User: The target is a head-tail adaptor protein from Eubacteriales.

Target sequence: MILDSGILTVFGRVDVSGGGNMPAYRPVKKHQGWYGKLAFETAPAYPTERREDVETSLRVRIHRNDAVTNYDFVILREADAPEDGDRRLEVTRAYHGTDDESGEEITDLTLREVEA

Starting nanobody, numbered sequentially: QVQLQESGGGSVQAGGSLKLSCAASGRISSKVNRGWFRQAPGQDREFVATIFRNGNILYADSVKGRFTISRDNAKNTGYLQMNSLKPEDTAVYYCAAKSRSSGTGPSGSDYWGQGTQVTVSS

This is the structural model for those sequences.
């Protein structure tokens, strides 16, 4: 497996209400490292998803990190377009396991850009 | 089996410079990602710089313009030139290299060095 598409940072959200702070979520870094792009899936992930949302999904692979969930968001910096800056995407699916063919311990993420 | 070893760390005054080296022992492909990460006390490890196997380079915004990553494939060594150092650059610096997978066997983790301390005093 080749993880040469860029640098990916995974942020969780921690409720920081109470203790004198206003109700809010604080991002908490869960993972930062190299990522690789996976082949696109064209089928809708959920019956209610719009076809455009499925077609704009990005799938990526990182080294296995079981703390990553589908409530997290990611920041990507792409290796071949660093001048485009960071991209923020939401994790819609997190799969943790062993790749059956290679035996590698992996976390695969389905990512979606937030629509305006 | 590959081992990475950092060198070149130390103490320096703000505004100073240091050059870190990361030598790989054993055979490592010249076409793998190499990177630098750092960890300050009580903080998560954070990305600093990487040079990808195709030669593309990324920097963290906090170091862009001040740090330069490079590699010497003949010496199997990566470098991080750190200029205009600030106290917030104080950390243990780790080098990493991507373990190359050919689709055989488990590849659980990248190779990591033991770390070298960089201390920047005001």
């Amino acid at each position: 497996m080749i993880l040469d598409s860029g640098i990916l940072t995974v942020f969780g959200r921690v409720d920081v209400s109470g203790g004198g702070n206003m109700p809010a979520y604080r991002p908490v870094k869960k993972h930062q490292g190299w990522y690789g792009k996976l082949a696109f899936e064209t089928a809708p992930a959920y019956p209610t998803e719009r076809r455009e949302d499925v077609e704009t999904s990005l799938r990526v692979r990182i080294h296995r990190n079981d703390a990553v969930t589908n409530y997290d968001f990611v920041i990507l910096r792409e290796a071949d377009a660093p001048e485009d800056g960071d991209r923020r995407l939401e994790v819609t699916r997190a799969y943790h396991g062993t790749d059956d063919e290679s035996g590698e311990e992996i976390t695969d993420l389905t990512l979606r850009e937030v629509e305006a | 089996q590959v081992q990475l070893q950092e060198s070149g760390g130390g103490s320096v005054q703000a505004g100073g410079s240091l050059k870190l080296s990361c030598a790989a022992s054993g055979r490592i492909s010249s076409k793998v990602n190499r990177g630098w990460f750092r960890q300050a006390p009580g903080q998560d490890r954070e990305f600093v710089a990487t040079i990808f196997r195709n030669g593309n380079i990324l920097y963290a915004d906090s170091v862009k313009g001040r740090f330069t990553i490079s590699r010497d494939n003949a010496k199997n060594t990566g470098y991080l030139q750190m200029n205009s150092l600030k106290p917030e650059d104080t950390a243990v610096y780790y080098c990493a290299a991507k373990s190359r997978s050919s689709g055989t066997g488990p590849s659980g983790s990248d190779y990591w060095g033991q770390g070298t301390q960089v201390t920047v005093s005001s």

Every structure and effect here comes from comparing computed models, not from measurement.

Would you keep or drop a nanobody mutant with asparagine 33 to proline and phenylalanine 52 to tyrosine?

Reply: Drop it; predicted binding suffers badly. Asn33 in CDR1 hydrogen-bonds to the target's Leu3 backbone, and Phe52 in CDR2 lies against the target's Asp4, Gly6, Trp34 and Ala79. The mutant cannot be placed reliably, so neither substitution can be singled out.

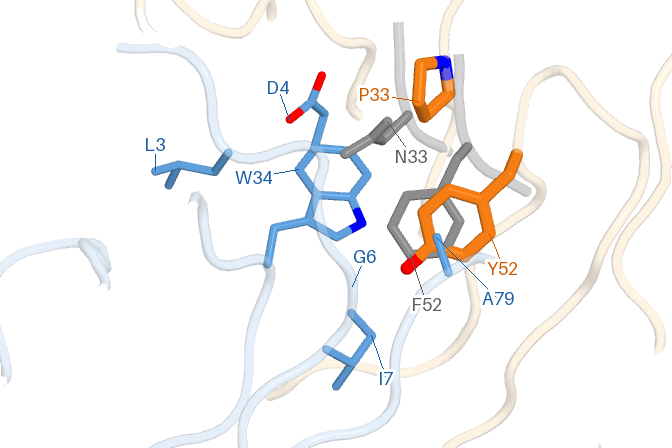
Tyr52 and Pro33 near the target's Asp4 and Trp34, with old side chains gray, new ones orange and target residues blue. Throughout, dashed lines are the polar contacts of just the one model drawn; the description keeps to bonds found in a majority of the models.

User: Comment on asparagine 33 to aspartate, phenylalanine 52 to proline, threonine 104 to lysine and glycine 108 to phenylalanine.

Reply: They strongly disfavour predicted binding, leaving no dependable pose. Proline removes the Phe52 ring, and Asp33 may be repelled by the target's Asp4. In CDR3, Thr104 and Gly108 had little contact to lose.

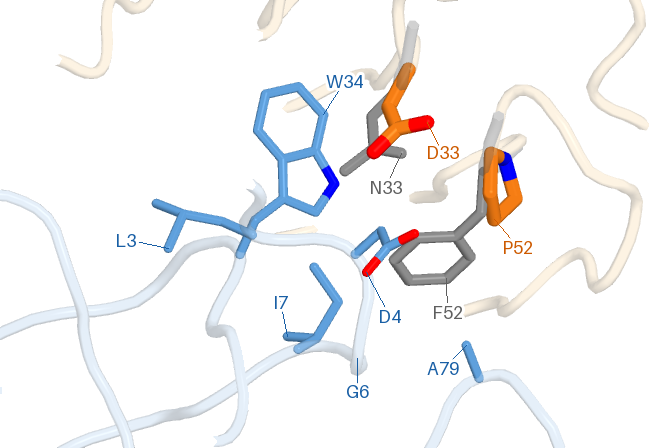
Pro52 and Asp33, overlaid on the lead's pose, near the target's Asp4 and Trp34.

User: What is the expected effect of glycine 35 to histidine with asparagine 56 to tyrosine?

Reply: They are expected to diminish binding greatly. Gly35 in CDR1 just brushes the target's Trp34, and Asn56 in CDR2 hydrogen-bonds to the target's Ala79 backbone. No credible complex emerges, perhaps because one or both rings lack room.

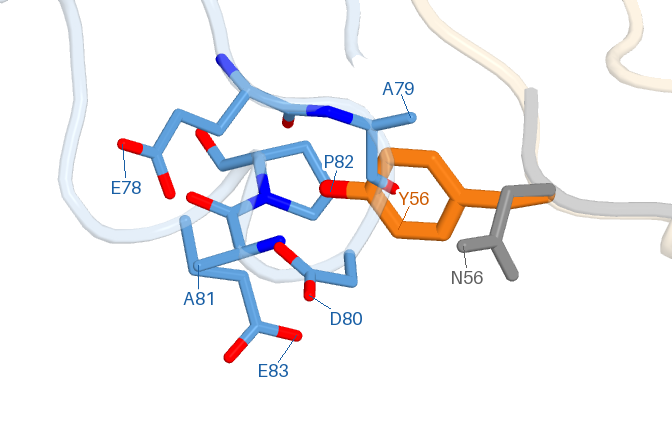
Tyr56, overlaid on the lead's pose, near the target's Ala79 and Asp80.

User: Label this as gain, loss or neutral: phenylalanine 52 to aspartate, threonine 104 to lysine, glycine 105 to arginine and proline 106 to isoleucine.

Reply: A large predicted loss, with no reliable placement. The three CDR3 positions hardly engaged the target. Asp52 is the likelier cause, since it swaps a well-packed ring for a negative charge near the target's Asp4.

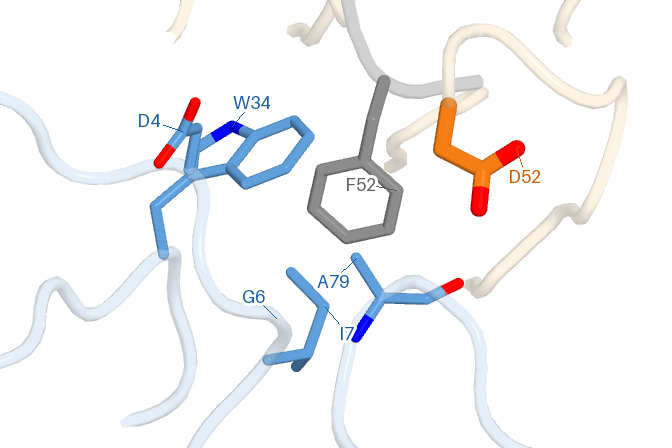
Asp52 with the target's Asp4, Gly6, Trp34 and Ala79.

User: Does arginine 53 to lysine with proline 106 to alanine improve or worsen binding?

Reply: It worsens predicted binding. Arg53 in CDR2 rests on the target's Ile2 and forms a salt bridge with its Asp4. Lysine keeps the charge but only the Ile2 contact, perhaps for lack of reach. Ala106 also loses proline's faint contact with the target.

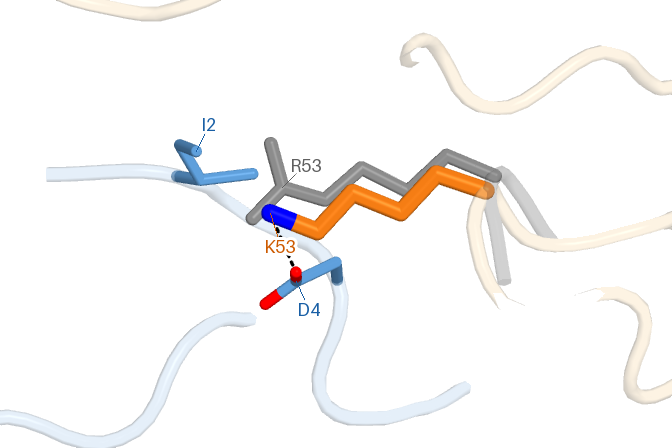
Lys53 with the target's Ile2 and Asp4.

User: Would glycine 103 to leucine and aspartate 110 to asparagine give a stronger or weaker binder?

Reply: Weaker, by prediction. Asp110 in CDR3 sits against the target's Trp34 and His63 and hydrogen-bonds to the histidine. Asn110 only grazes them, which may explain the decline, while Leu103 finds no lasting contact.

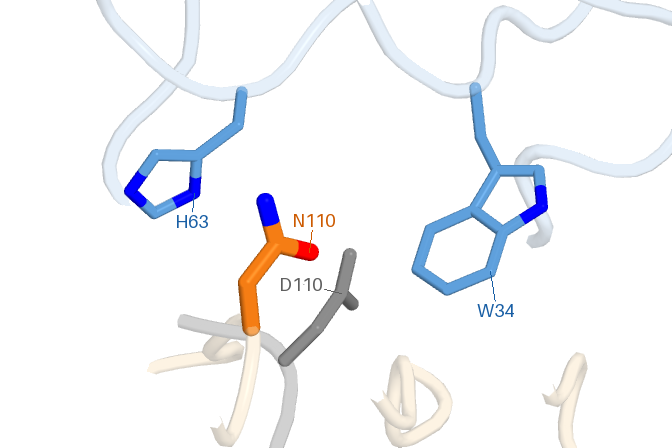
Asn110 with the target's Trp34 and His63.

User: Would you keep alanine 97 to glutamine with glycine 105 to phenylalanine?

Reply: Either way; predicted binding hardly shifts, and the starting design remains the current lead. In CDR3, Gln97 skims the target's Trp34 as alanine did, and Phe105, like glycine, finds no steady partner. Arg53 stops packing against the target's Asp4, at no evident net cost.

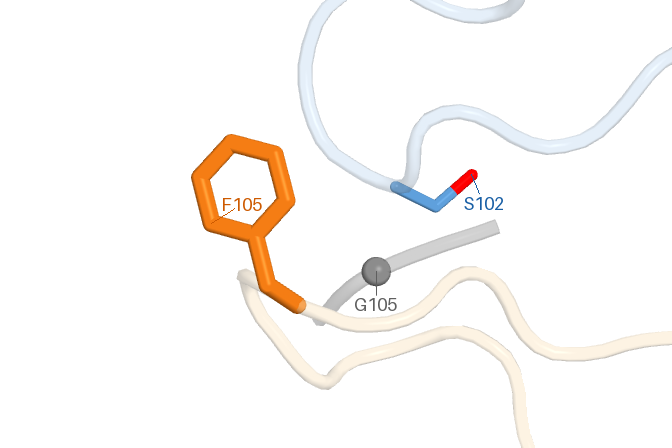
Phe105 and the target's Ser102.

User: Comment on arginine 34 to threonine, leucine 58 to proline, alanine 96 to arginine and serine 109 to aspartate.

Reply: They strongly disfavour modelled binding, and the pose becomes uncertain. Leu58 in CDR2 covered the target's Ile7, Arg77, Ala79 and Pro82, while Ala96 in CDR3 sat against its Trp34. Proline could distort the binder's strand, and arginine could crowd the tryptophan. Arg34 and Ser109 made only marginal contact.

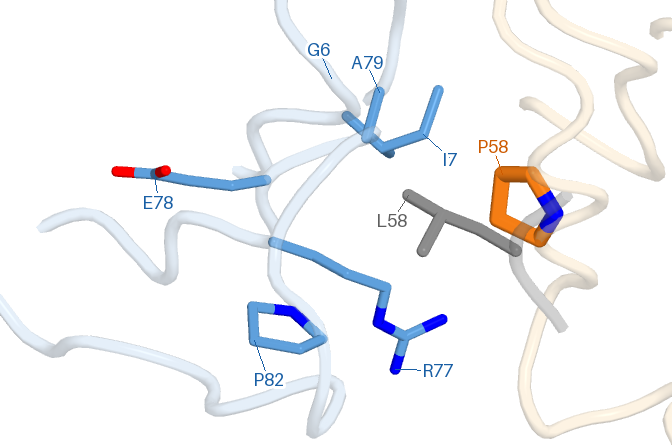
Pro58 with the target's Ile7, Arg77, Ala79 and Pro82.

User: What should I expect from alanine 96 to phenylalanine, serine 101 to leucine, serine 107 to asparagine and glycine 108 to asparagine?

Reply: Much diminished binding is expected, with no trustworthy pose. All four enlarge CDR3 side chains. Leucine cannot make Ser101's hydrogen bond to the target's Glu104, but crowding by Phe96 at the target's Trp34 could equally be responsible.

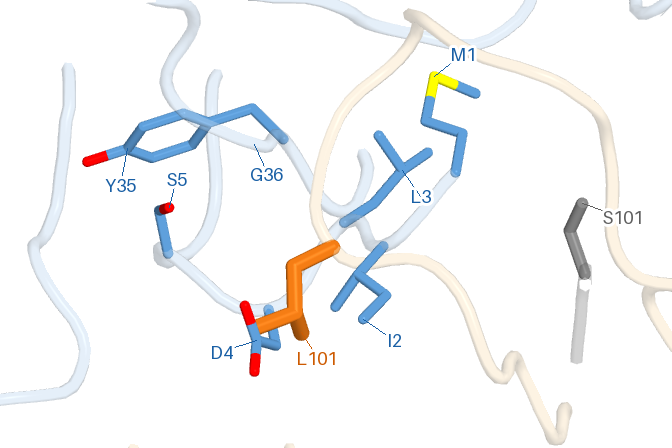
Leu101, overlaid on the lead's pose, near the target's Met1 to Ser5, Tyr35 and Gly36.

User: Gain, loss or neutral: serine 101 to alanine with aspartate 110 to isoleucine?

Reply: A predicted gain, making this the current lead. Ala101 gives up the hydrogen bond to the target's Glu104, and Ile110 the one to its His63, so neither bond looks essential. Ile110 still packs against the target's Trp34 and His63, and a nonpolar side chain may suit those rings better than a charge, though the credit cannot be divided. Arg53 loses its packing against the target's Asp4.

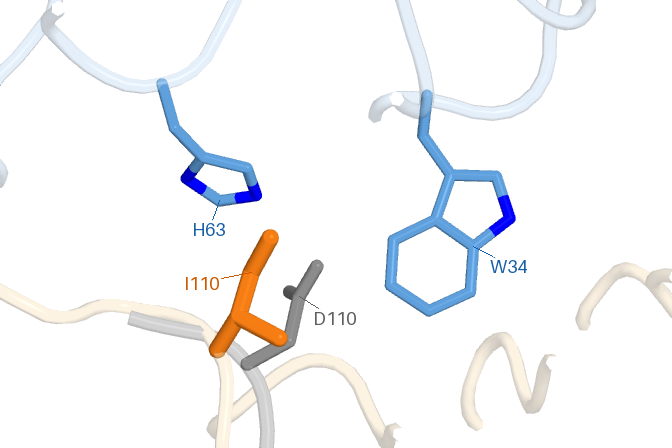
Ile110 with the target's Trp34 and His63.

User: Do arginine 53 to glutamine, alanine 96 to valine, glycine 105 to valine and isoleucine 110 to arginine improve or worsen that lead?

Reply: They worsen its predicted binding. Gln53 and Val96 keep their contacts with the target's Ile2 and Trp34, respectively, and Val105 stays peripheral. The clearest change is that Arg110 no longer rests on the target's Trp34 and His63, suggesting that this packing matters.

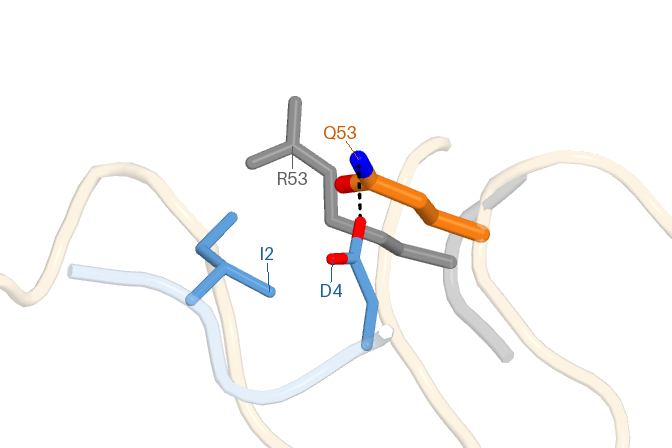
Gln53 with the target's Ile2 and Asp4.

User: Would phenylalanine 52 to tyrosine with threonine 104 to aspartate be stronger or weaker?

Reply: Far weaker, by prediction, with no settled pose. Thr104 only brushed the target, and both mutants carrying Tyr52 have fared badly. Possibly the site around the target's Gly6 and Trp34 cannot accommodate an added hydroxyl.

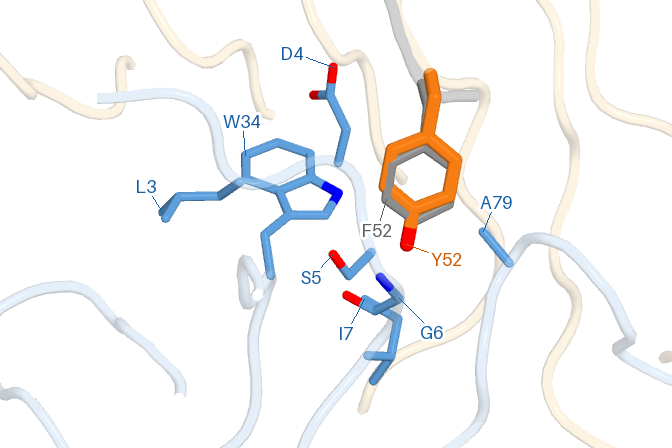
Tyr52 with the target's Asp4, Gly6, Trp34 and Ala79.

User: Would you keep or drop serine 109 to glycine with isoleucine 110 to tryptophan?

Reply: Drop it; predicted binding suffers. Trp110 retains the packing against the target's Trp34 and His63 and adds a hydrogen bond to the latter, while Gly109 loses only a faint touch on the target's Glu104. These contacts do not explain the decline.

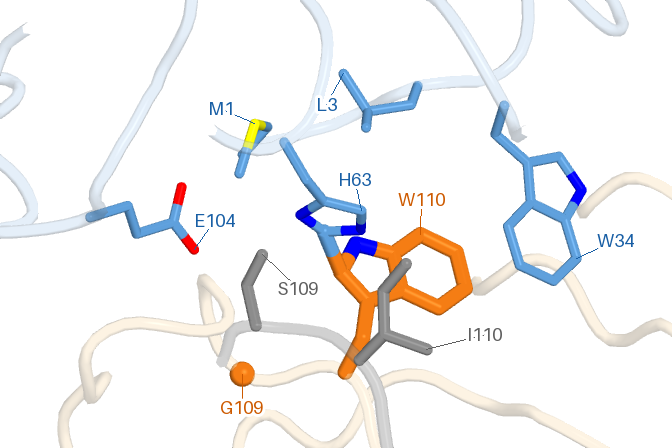
Trp110 and Gly109 near the target's Trp34, His63 and Glu104.

User: Comment on phenylalanine 52 to tryptophan with glycine 103 to histidine.

Reply: The pair strongly disfavours predicted binding and cannot be positioned with confidence. Gly103 merely grazed the target's Ser102. Trp52 is still aromatic, but may be too large for the space phenylalanine fills.

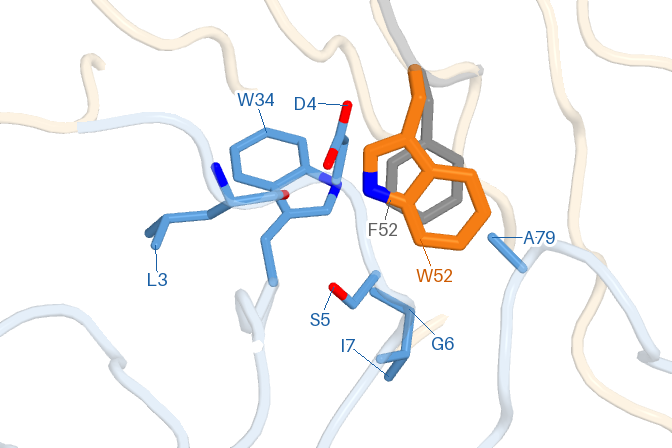
Trp52, overlaid on the lead's pose, near the target's Gly6, Trp34 and Ala79.

User: What is the expected effect of phenylalanine 52 to serine, arginine 53 to glycine, tyrosine 59 to arginine and serine 99 to lysine?

Reply: Binding is expected to fall sharply, and no convincing complex appears. Ser52 and Gly53 strip away side chains that covered the target's Ile2, Asp4, Gly6 and Trp34, a plausible cause. Tyr59 in CDR2 bonded to the target's Arg77 through the backbone, and Ser99 in CDR3 made little contact.

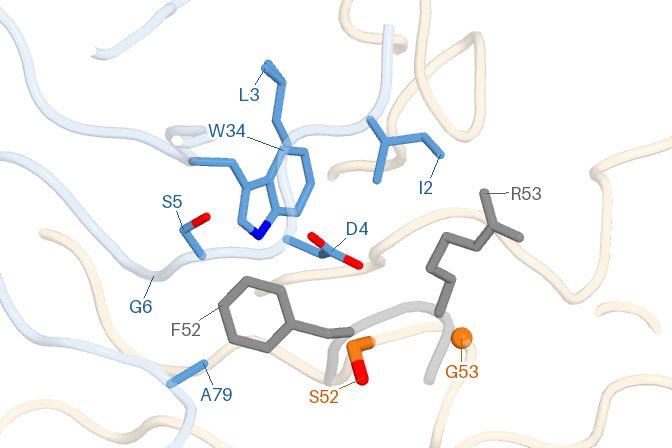
Ser52 and Gly53, overlaid on the lead's pose, near the target's Ile2, Asp4 and Trp34.

User: How would you label threonine 50 to arginine with isoleucine 110 to threonine?

Reply: A large computed loss, without a reliable pose. Thr50 in CDR2 touches the target's Ile7 and hydrogen-bonds to its Trp34, a spot probably too tight for arginine. Thr110 also offers less nonpolar surface than isoleucine.

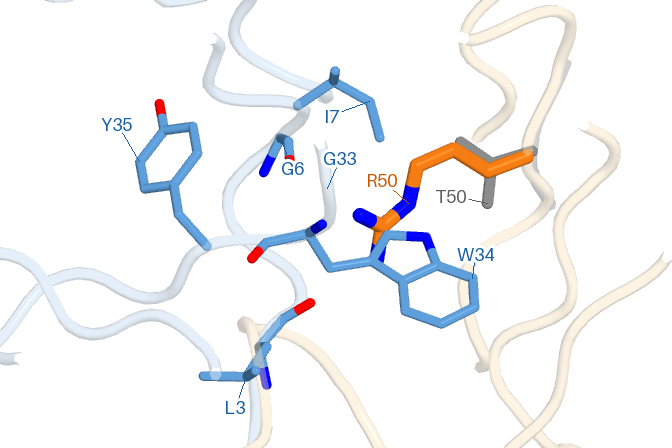
Arg50, overlaid on the lead's pose, near the target's Ile7 and Trp34.

User: Does asparagine 33 to alanine with tyrosine 59 to serine improve or worsen binding?

Reply: It greatly worsens predicted binding. Ala33 still touches the target's Trp34 but loses the hydrogen bond to its Leu3 backbone, with nothing in exchange. Ser59 preserves the backbone bond to the target's Arg77. The contacts alone hardly account for so large a fall.

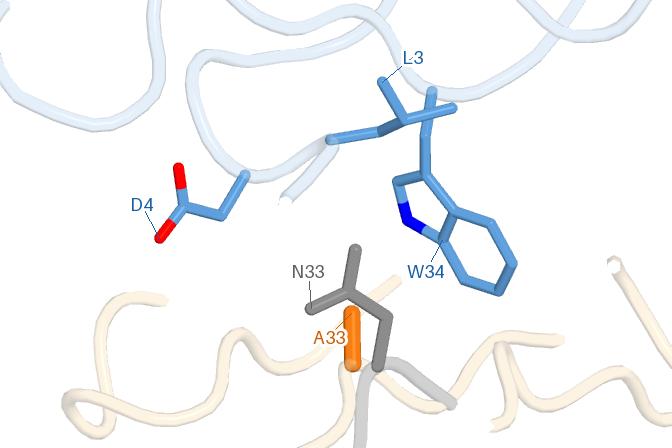
Ala33 with the target's Leu3, Asp4 and Trp34.

User: Stronger or weaker: arginine 34 to valine, phenylalanine 52 to glutamine, lysine 98 to arginine and serine 109 to leucine?

Reply: Predicted to be much weaker, with the pose unresolved. Lys98 in CDR3 reached the target's Met1, Leu3 and Trp34 and formed a salt bridge with its Glu104, while Arg34 and Ser109 were marginal. Arg98 preserves the charge, and the missing Phe52 ring is again a suspect.

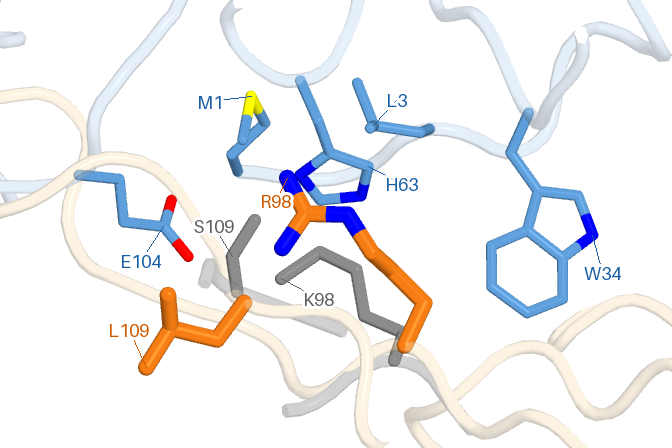
Arg98 and Leu109, overlaid on the lead's pose, near the target's Leu3, Trp34 and Glu104.

User: Would you keep or drop asparagine 33 to proline, asparagine 54 to arginine, lysine 98 to serine and proline 106 to serine?

Reply: Keep it; predicted binding improves, and this becomes the current lead. Pro33 trades the hydrogen bond to the target's Leu3 for wider packing across its Ile2, Asp4 and Trp34. Ser98 gives up lysine's salt bridge and longer reach, but stays against the target's Trp34 and hydrogen-bonds to its His63. Arg54 in CDR2 and Ser106 make no steady contact.

Elsewhere, framework Phe37 gains packing against the target's Gln32 and Trp34, Asn56 gains a hydrogen bond to its Asp80, and Tyr59 loses its bond to its Arg77. No single substitution can claim the gain, but Pro33 is tolerated here, which points toward Tyr52 as the first mutant's problem.

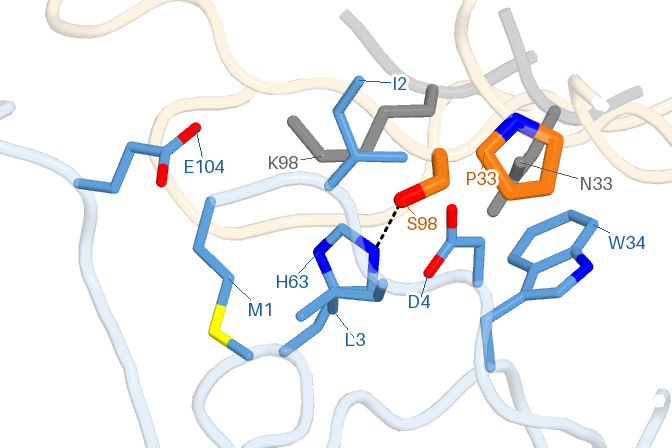
Ser98 and Pro33 near the target's Ile2, Asp4, Trp34 and His63.

User: Which design is best overall, and what does this target want?

Reply: That last mutant, which is predicted to bind far better than the starting design, with a confidently modelled interface. It carries Pro33, Arg54, Ser98, Ala101, Ser106 and Ile110.

Final sequence: QVQLQESGGGSVQAGGSLKLSCAASGRISSKVPRGWFRQAPGQDREFVATIFRRGNILYADSVKGRFTISRDNAKNTGYLQMNSLKPEDTAVYYCAASSRASGTGSSGSIYWGQGTQVTVSS

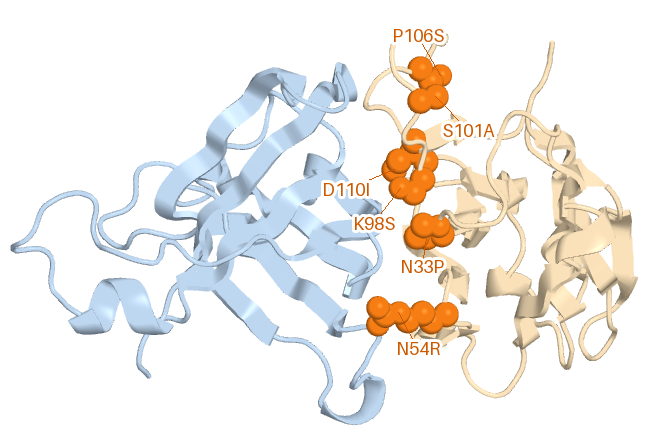
The final complex, with the target pale blue, the binder pale orange and side chains that differ from the start as orange spheres.

The predictions favour surrounding the target's Trp34 with closely fitting side chains: nonpolar Pro33, Phe37, Phe52, Ala96 and Ile110, plus small polar Thr50 and Ser98, which hydrogen-bond to the target's Trp34 and His63, respectively. Hydrophobic Phe47 and Leu58 cover the target's Ile7. Around this core, Arg53 and Asp61 form salt bridges with the target's Asp4 and Arg77, Asn56 bonds to its Ala79 and Asp80, and Gly108 makes backbone bonds with its His63 and Arg64.

Although substitutions were never tested singly, the predictions argue most consistently against replacing Phe52, even with another aromatic. They also discourage bulky residues at binder positions 35, 50, 56 and 96, proline at 58, and arginine or tryptophan in place of Ile110. Overall, they seem to favour a snug fit around the target's Trp34 over preserving every hydrogen bond.